# Single replacements in a minibinder against a Clostridiaceae GyrI-like protein

The starting design was a 72-residue minibinder that laid one long strand and two helices against its target, a GyrI-like domain-containing protein from Clostridiaceae.

Target sequence: MKYLISGQRAGRKRFFDELYALGQEGKRDIYGLCSPTREDEETFDYGIGVILHEETPVEKVEKLLSQGYRIWETGPATYAVFSCFGEDGGCISEMWGRFFKEFLPQSGYEHTDETDFEIYFEKGAPGLFCELWVPVTVRKKMDKKLFR

Starting binder sequence: MRVVLIVFGELQVSLKDTESELRRKVRRLVRRFLYGDDDDDDDDEDEFDERLIEGIFAALAQKLYRRLARSQ

Computed backbone of the complex, before any changes:
């Protein structure tokens, strides 16, 4: 099921058609974004897509927008980035556990309720399941001024 | 840092979704936007495709579990 077969044979693989329209054939790194939770509605959104490079021709972007696709943009943020190694999604769950139990207590960072995301690489390092990008901010510390 | 994406597939997750409902939403999302409305009969799926389904489900389930734990 390689990109060249699906996208270049006019197949019905919608994703490859969109990549072709963007000029990104062979770039199959997929980003998955989780929006902040809307507390009033008890919902959040998830979106999958690809990086929109600044050099992408405006005409190609406009064509996709006219078909109803959207551009999602995160606000500026600092991220803690974790490489999840494993054969199934359990490694992501384990990494979130380590983030809360091991990273946060010792890192000097706090978790923010901003968009978090995963990157699924087509040709990543051996055993790499995905990268997990978790928004963080520097924890405010009290100075250690002691009586001495 | 800022990330800008063109998004090809979206779904809304309710904090009331069961794991079964969420798994079905994720499978549909991945198949529809990667392969269109036709079921892709490439049953020897790329490991990459299965990885997407597994990863997305795990990420969403984790967020649901965290929200449920806080509400208790």
């Amino acid at each position: 099921m390689k990109y060249l077969i699906s996208g270049q044979r006019a197949g019905r693989k919608r994703f490859f058609d969109e990549l072709y329209a963007l000029g990104q054939e062979g770039k199959r790194d997929i980003y998955g974004l989780c929006s902040p939770t809307r507390e009033d509605e008890e919902t959040f959104d998830y979106g999958i897509g690809v990086i929109l490079h600044e050099e992408t021709p405006v005409e190609k972007v406009e064509k996709l927008l006219s078909q109803g696709y959207r551009i999602w943009e995160t606000g500026p943020a600092t991220y803690a980035v974790f490489s999840c190694f494993g054969e199934d999604g359990g490694c992501i769950s384990e990494m979130w556990g380590r983030f809360f139990k091991e990273f946060l207590p010792q890192s000097g960072y706090e978790h923010t309720d901003e968009t978090d995301f995963e990157i699924y690489f087509e040709k990543g390092a051996p055993g790499l399941f995905c990268e997990l990008w978790v928004p963080v901010t520097v924890r405010k510390k009290m100075d250690k001024k002691l009586f001495r | 840092m800022r990330v800008v994406l063109i998004v090809f597939g979206e779904l809304q997750v309710s904090l009331k979704d069961t794991e079964s409902e969420l798994r079905r939403k994720v499978r549909r999302l991945v198949r529809r936007f990667l392969y269109g409305d036709d079921d892709d009969d490439d049953d020897d799926e790329d490991e990459f495709d299965e990885r997407l389904i597994e990863g997305i489900f795990a990420a969403l389930a984790q967020k649901l579990y965290r929200r449920l734990a806080r509400s208790q």

Nothing described here was made or tested at the bench; structures and outcomes alike were computed.

The binder's strand, roughly Val4 to Val13, ran between two target strands, sharing backbone hydrogen bonds with the stretch from Phe44 to Leu52 on one side and with Arg70 and Trp72 on the other. Its first helix covered target Phe15, Tyr46 and Ile48. Its second helix stretched from target Tyr120 and Phe129 to Phe44, Trp96 and Phe100.

Each trial made one replacement in the incumbent, the best design up to that point.

## Trial 1: Glu10Ile

Glu10Ile was predicted to destabilize binding. On the binder's strand, Glu10 had formed a salt bridge with target Arg70 and lain against Trp72. Isoleucine kept the tryptophan contact and touched target Asp45, but could not pair with the arginine, and binder Leu11 lost its packing against target Tyr46. Those losses may have contributed, and the starting design remained the incumbent.

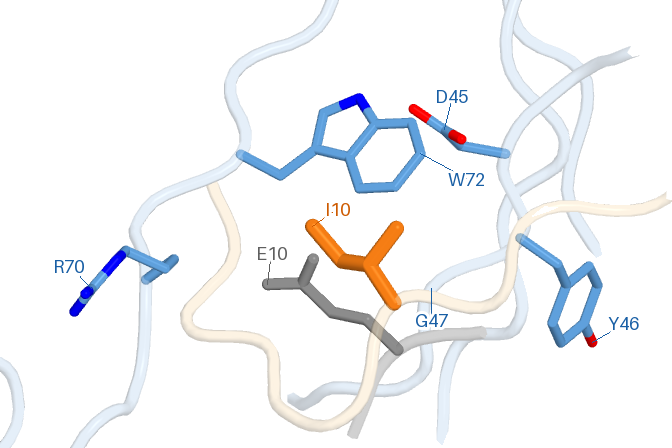
Glu10Ile near target Asp45, Arg70 and Trp72, with the old side chain in gray, the new one in orange and target residues in blue. These views use one predicted model apiece and draw its polar contacts as dashes; the description keeps to bonds found in a majority of the models.

## Trial 2: Val4Gly

Swapping in Val4Gly gave a weaker predicted binder. At the start of the strand, the valine had rested against target Leu52 and Glu73. Glycine preserved the backbone pairing with Leu52 but lost the side-chain contacts. It also makes a strand more flexible, so the cost plausibly came from both poorer packing and a looser backbone. Val4 stayed.

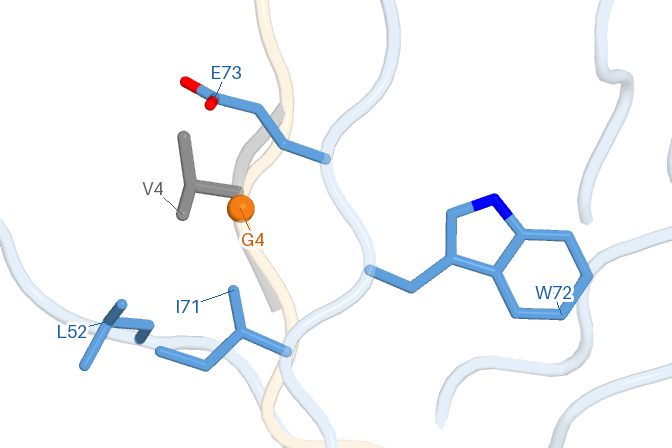
Val4Gly beside target Leu52 and Glu73.

## Trial 3: Leu64Ile

Leu64Ile raised the predicted affinity. In the binder's second helix, Leu64 had only grazed target Phe44, whereas isoleucine settled against the ring. Moving the branch point nearer the backbone apparently suited this hydrophobic spot. Farther away, binder Tyr35 gained contacts with target Arg9 and Arg12, so the benefit may not have been purely local. This design became the incumbent.

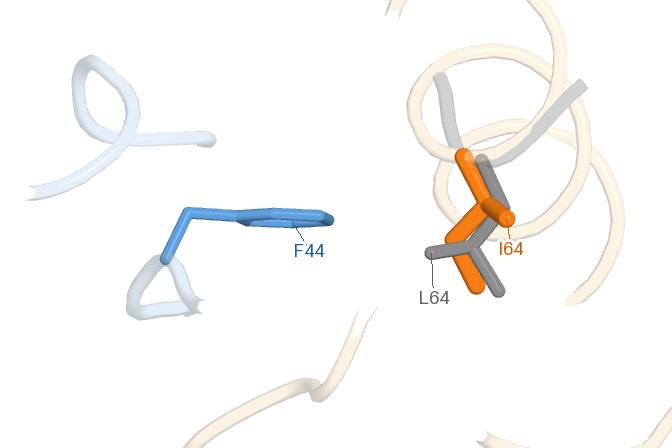
Leu64Ile next to target Phe44.

## Trial 4: Phe8Val

For Phe8Val, the computed verdict was neutral. Midway along the binder's strand, Phe8 had touched target Val50 and Tyr69. Valine lost the former but kept the latter, along with the backbone pairing to target Ile48. A smaller hydrophobic residue well suited to strands seemed sufficient, but offered no advantage and was not carried forward.

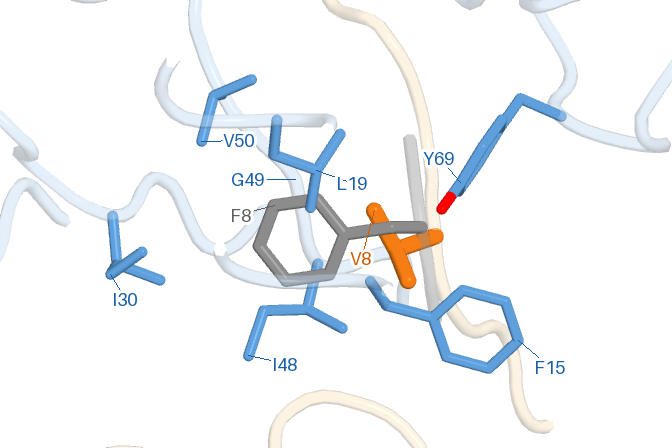
Phe8Val among target Ile48, Val50 and Tyr69.

## Trial 5: Leu15Arg

With Leu15Arg swapped in, the binder was expected to hold less tightly. Leu15, in the loop after the strand, had lain against target Glu42 and Phe44. Arginine gained a salt bridge to the glutamate but left the phenylalanine. A charge pair, which must compete with water, was probably poor compensation for that hydrophobic contact. The leucine was retained.

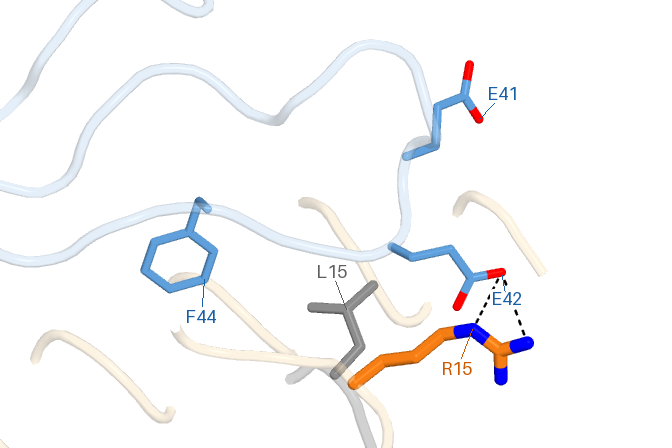
Leu15Arg near target Glu42 and Phe44.

## Trial 6: Arg66Gln

Arg66Gln left the predicted affinity about where it was. Late in the second helix, Arg66 had stretched across target Trp96 and Phe100 and formed a salt bridge with Asp116. Glutamine kept the aromatic contacts, while binder Lys63 took over the pairing with the aspartate. The arginine's charge therefore looked dispensable, though the incumbent was unchanged.

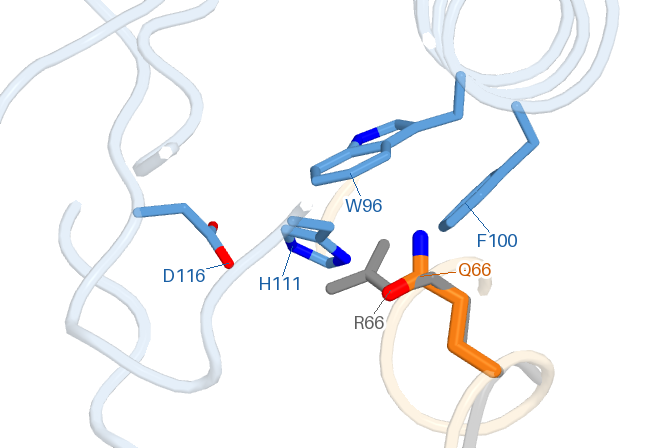
Arg66Gln beside target Trp96, Phe100 and Asp116.

## Trial 7: Gly9Tyr

Gly9Tyr came out neutral for modelled binding. The glycine had contributed only backbone pairing between the binder's strand and target Ile48. Tyrosine preserved this, hydrogen-bonded to target Arg14 and leaned against Tyr69. Other contacts slipped, including binder Phe48 with target Tyr120, which may have offset the additions. Gly9 was kept.

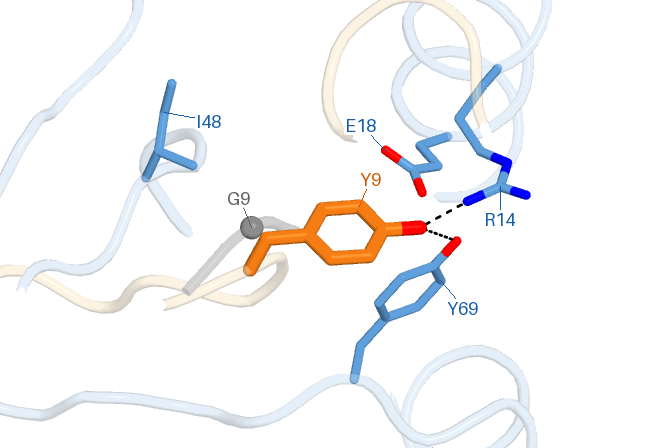
Gly9Tyr with target Arg14, Ile48 and Tyr69.

## Trial 8: Glu10Ile

Swapped into the Ile64 incumbent, Glu10Ile gave a design predicted to bind about as well as its parent. The salt bridge to target Arg70 disappeared again, and this time isoleucine lay against target Asp45 and Arg70 rather than Trp72. Since the same replacement had been unfavorable in trial 1, the salt bridge could hardly be called essential. Its value may have depended on the background, and Glu10 stayed.

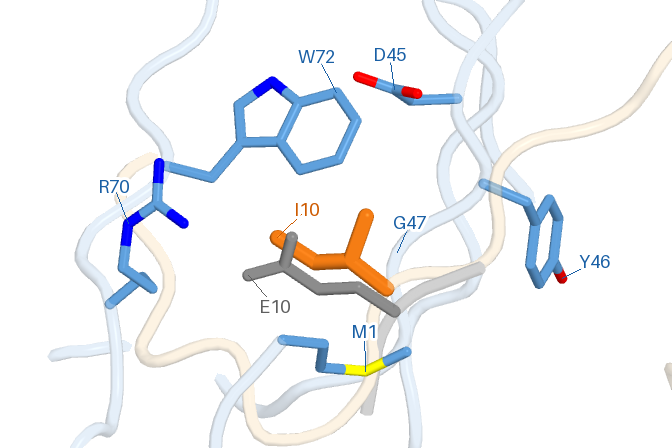
Glu10Ile near target Asp45, Arg70 and Trp72.

## Trial 9: Gly9Leu

Gly9Leu neither raised nor lowered the predicted affinity appreciably. Leucine kept the backbone pairing with target Ile48 and, like tyrosine, reached Tyr69. Meanwhile the binder's N-terminus shifted: Val4 gained hydrogen bonding to target Thr74, while Met1 lost its pairing with target Ala77 and Arg2 its salt bridge with target Glu73. The replacement was not adopted.

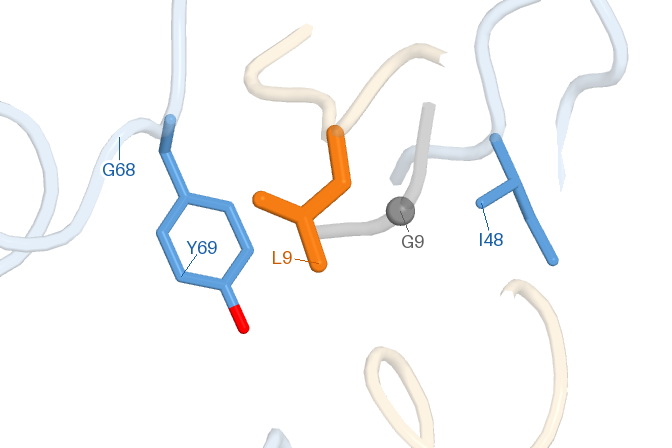
Gly9Leu beside target Ile48 and Tyr69.

## Trial 10: Tyr35Glu

The prediction for Tyr35Glu was neutral. In the binder's first helix, Tyr35 had lain against target Arg9, Gly11 and Arg12, hydrogen-bonding with the last two. Glutamate only brushed Arg9 and formed no salt bridge despite the basic surroundings. Giving up so much contact so cheaply suggested that this patch contributed little. The incumbent stood.

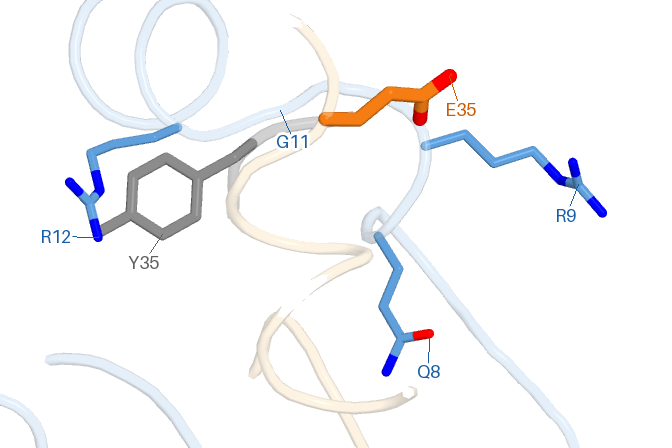
Tyr35Glu near target Arg9, Gly11 and Arg12.

## Trial 11: Arg66Met

Swapping in Arg66Met weakened predicted binding. Like glutamine, methionine stayed against target Trp96 and Phe100 and ceded Asp116 to binder Lys63, so the lost salt bridge alone could not explain the difference. A polar tip may suit this position better. Binder Phe48 also lost contact with target Tyr120 and Glu122, leaving the cause uncertain. Arg66 was retained.

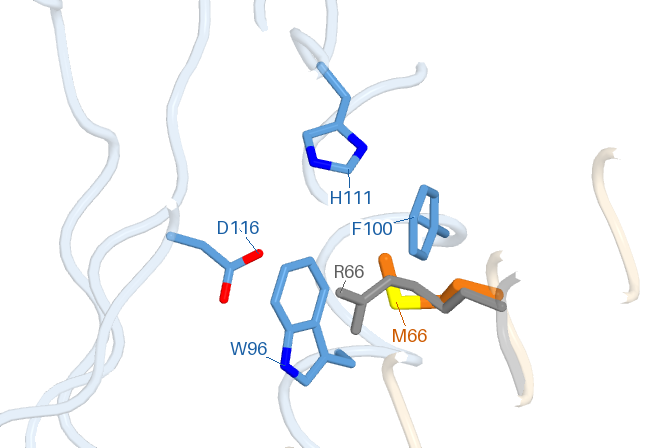
Arg66Met beside target Trp96, Phe100 and Asp116.

## Trial 12: Tyr35Gln

Tyr35Gln made little difference to the computed affinity. Glutamine gave up the tyrosine's hold on target Arg9, Gly11 and Arg12 and found no lasting partner of its own. Together with the glutamate result, this argued that binder position 35 carried little of the interface. Tyr35 remained in the incumbent.

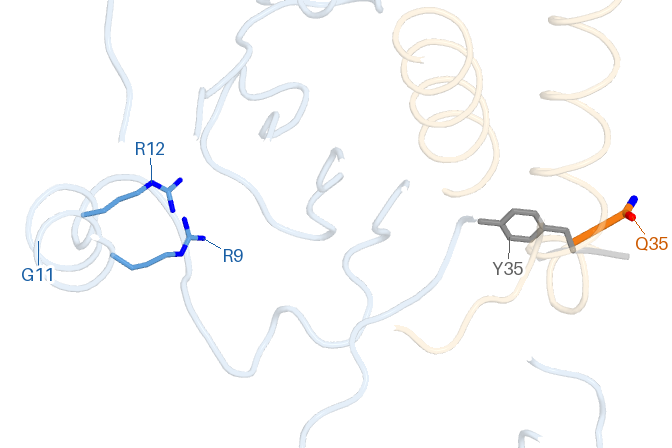
Tyr35Gln near target Arg9, Gly11 and Arg12.

## Trial 13: Gln12Thr

Gln12Thr was neutral for predicted binding. Near the end of the binder's strand, Gln12 had rested against target Thr43. Threonine, a good strand former, kept that contact and added a hydrogen bond to target Asp45. That bond may have been worth little more than the bonds to water it displaced, and the replacement was not kept.

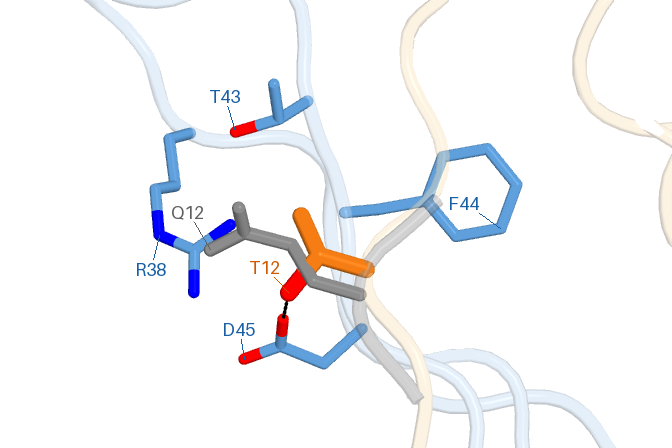
Gln12Thr next to target Thr43 and Asp45.

## Trial 14: Val7Asp

With Val7Asp swapped in, the modelled binder was weaker. The strand's Val7 had sat against target Gly47 and Trp72. Aspartate kept the backbone pairing with target Arg70 and touched that residue, but made no salt bridge and lost the valine's packing. A short, charged side chain with little preference for strands was probably a poor fit for this nonpolar site. Val7 stayed.

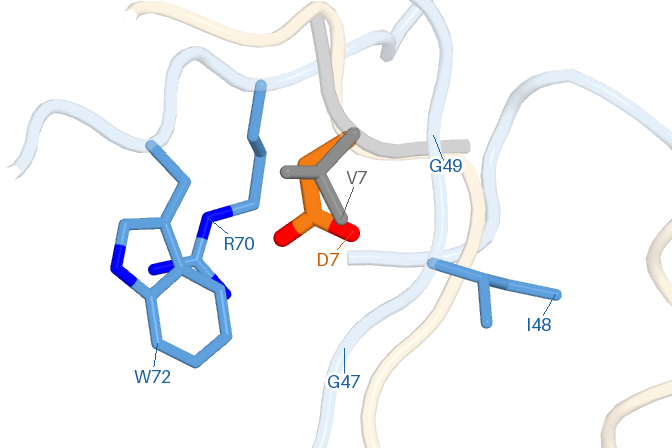
Val7Asp among target Gly47, Arg70 and Trp72.

## Trial 15: Arg51Tyr

Arg51Tyr increased the predicted affinity. Early in the second helix, Arg51 had touched target Phe129 and hydrogen-bonded to the backbone of Phe121, Leu128 and Phe129. Tyrosine kept only the Phe129 hydrogen bond, but lay against both Phe129 and Tyr120. A rigid ring with a hydroxyl apparently suited this aromatic corner better than a flexible, charged chain. The design, now carrying Ile64 and Tyr51, became the incumbent.

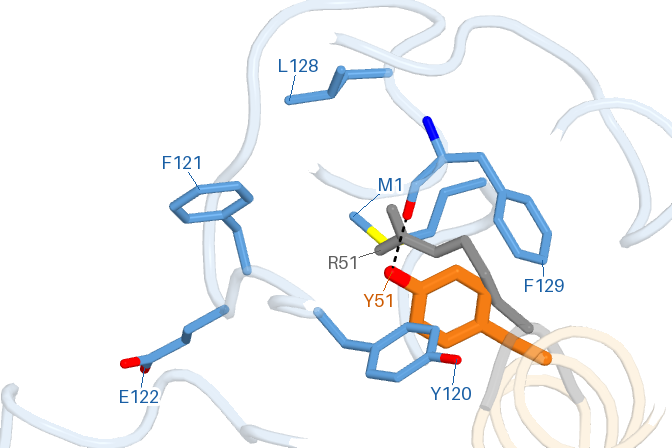
Arg51Tyr beside target Tyr120, Phe121, Leu128 and Phe129.

## Trial 16: Gly9Leu

In the Tyr51 incumbent, Gly9Leu was predicted to destabilize binding. Leucine again held its pairing with target Ile48 and reached Tyr69, and the binder's N-terminus again lost its links to target Ala77 and Glu73. Binder Val3 also left target Tyr31. The pattern was so close to that of trial 9 that the contacts did not clearly explain the different outcome. Gly9 was retained.

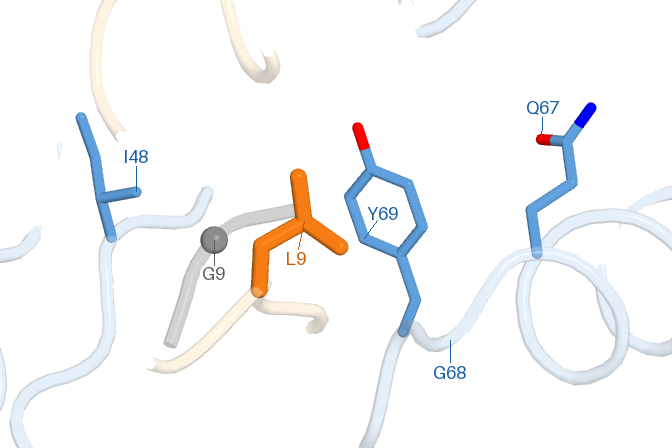
Gly9Leu beside target Ile48 and Tyr69.

## The resulting design

The best design overall came from trial 15 and carried Arg51Tyr/Leu64Ile. It was predicted to bind far better than the starting design, and its interface was modelled with confidence.

Final binder sequence: MRVVLIVFGELQVSLKDTESELRRKVRRLVRRFLYGDDDDDDDDEDEFDEYLIEGIFAALAQKIYRRLARSQ

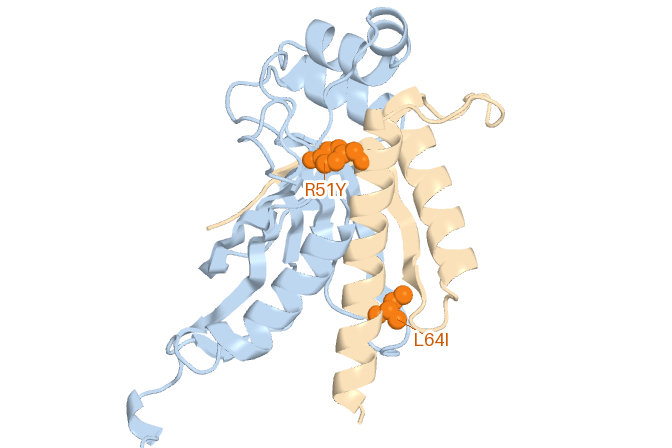
The whole final complex, with the target in pale blue, the binder in pale orange and the side chains that differ from the start as orange spheres.

## What this target wants from a binder

The predictions favor a strand paired with the target's sheet and backed by hydrophobic side chains. Binder Val4 against target Leu52 and Val7 against target Trp72 both mattered, as did Leu15 against target Phe44 just beyond the strand. Glycine at 4, aspartate at 7 and arginine at 15 are best avoided, even though each preserved its backbone pairing.

On the second helix, the predictions favor close packing against the target's aromatic residues: isoleucine at binder position 64 for Phe44, and tyrosine at 51 for Tyr120 and Phe129. At 66, over target Trp96 and Phe100, they prefer a long side chain with a polar end, arginine or glutamine, to methionine. Binder Leu5, Leu52, Ile56 and Leu60 also lined the modelled interface, but were never varied.

Binder positions 8, 12 and 35 tolerated the replacements tried. Glycine at 9 and glutamate at 10 remain the safer choices, since their alternatives were neutral at best. Overall, the predictions favor a snug hydrophobic or aromatic fit over an added salt bridge or hydrogen bond.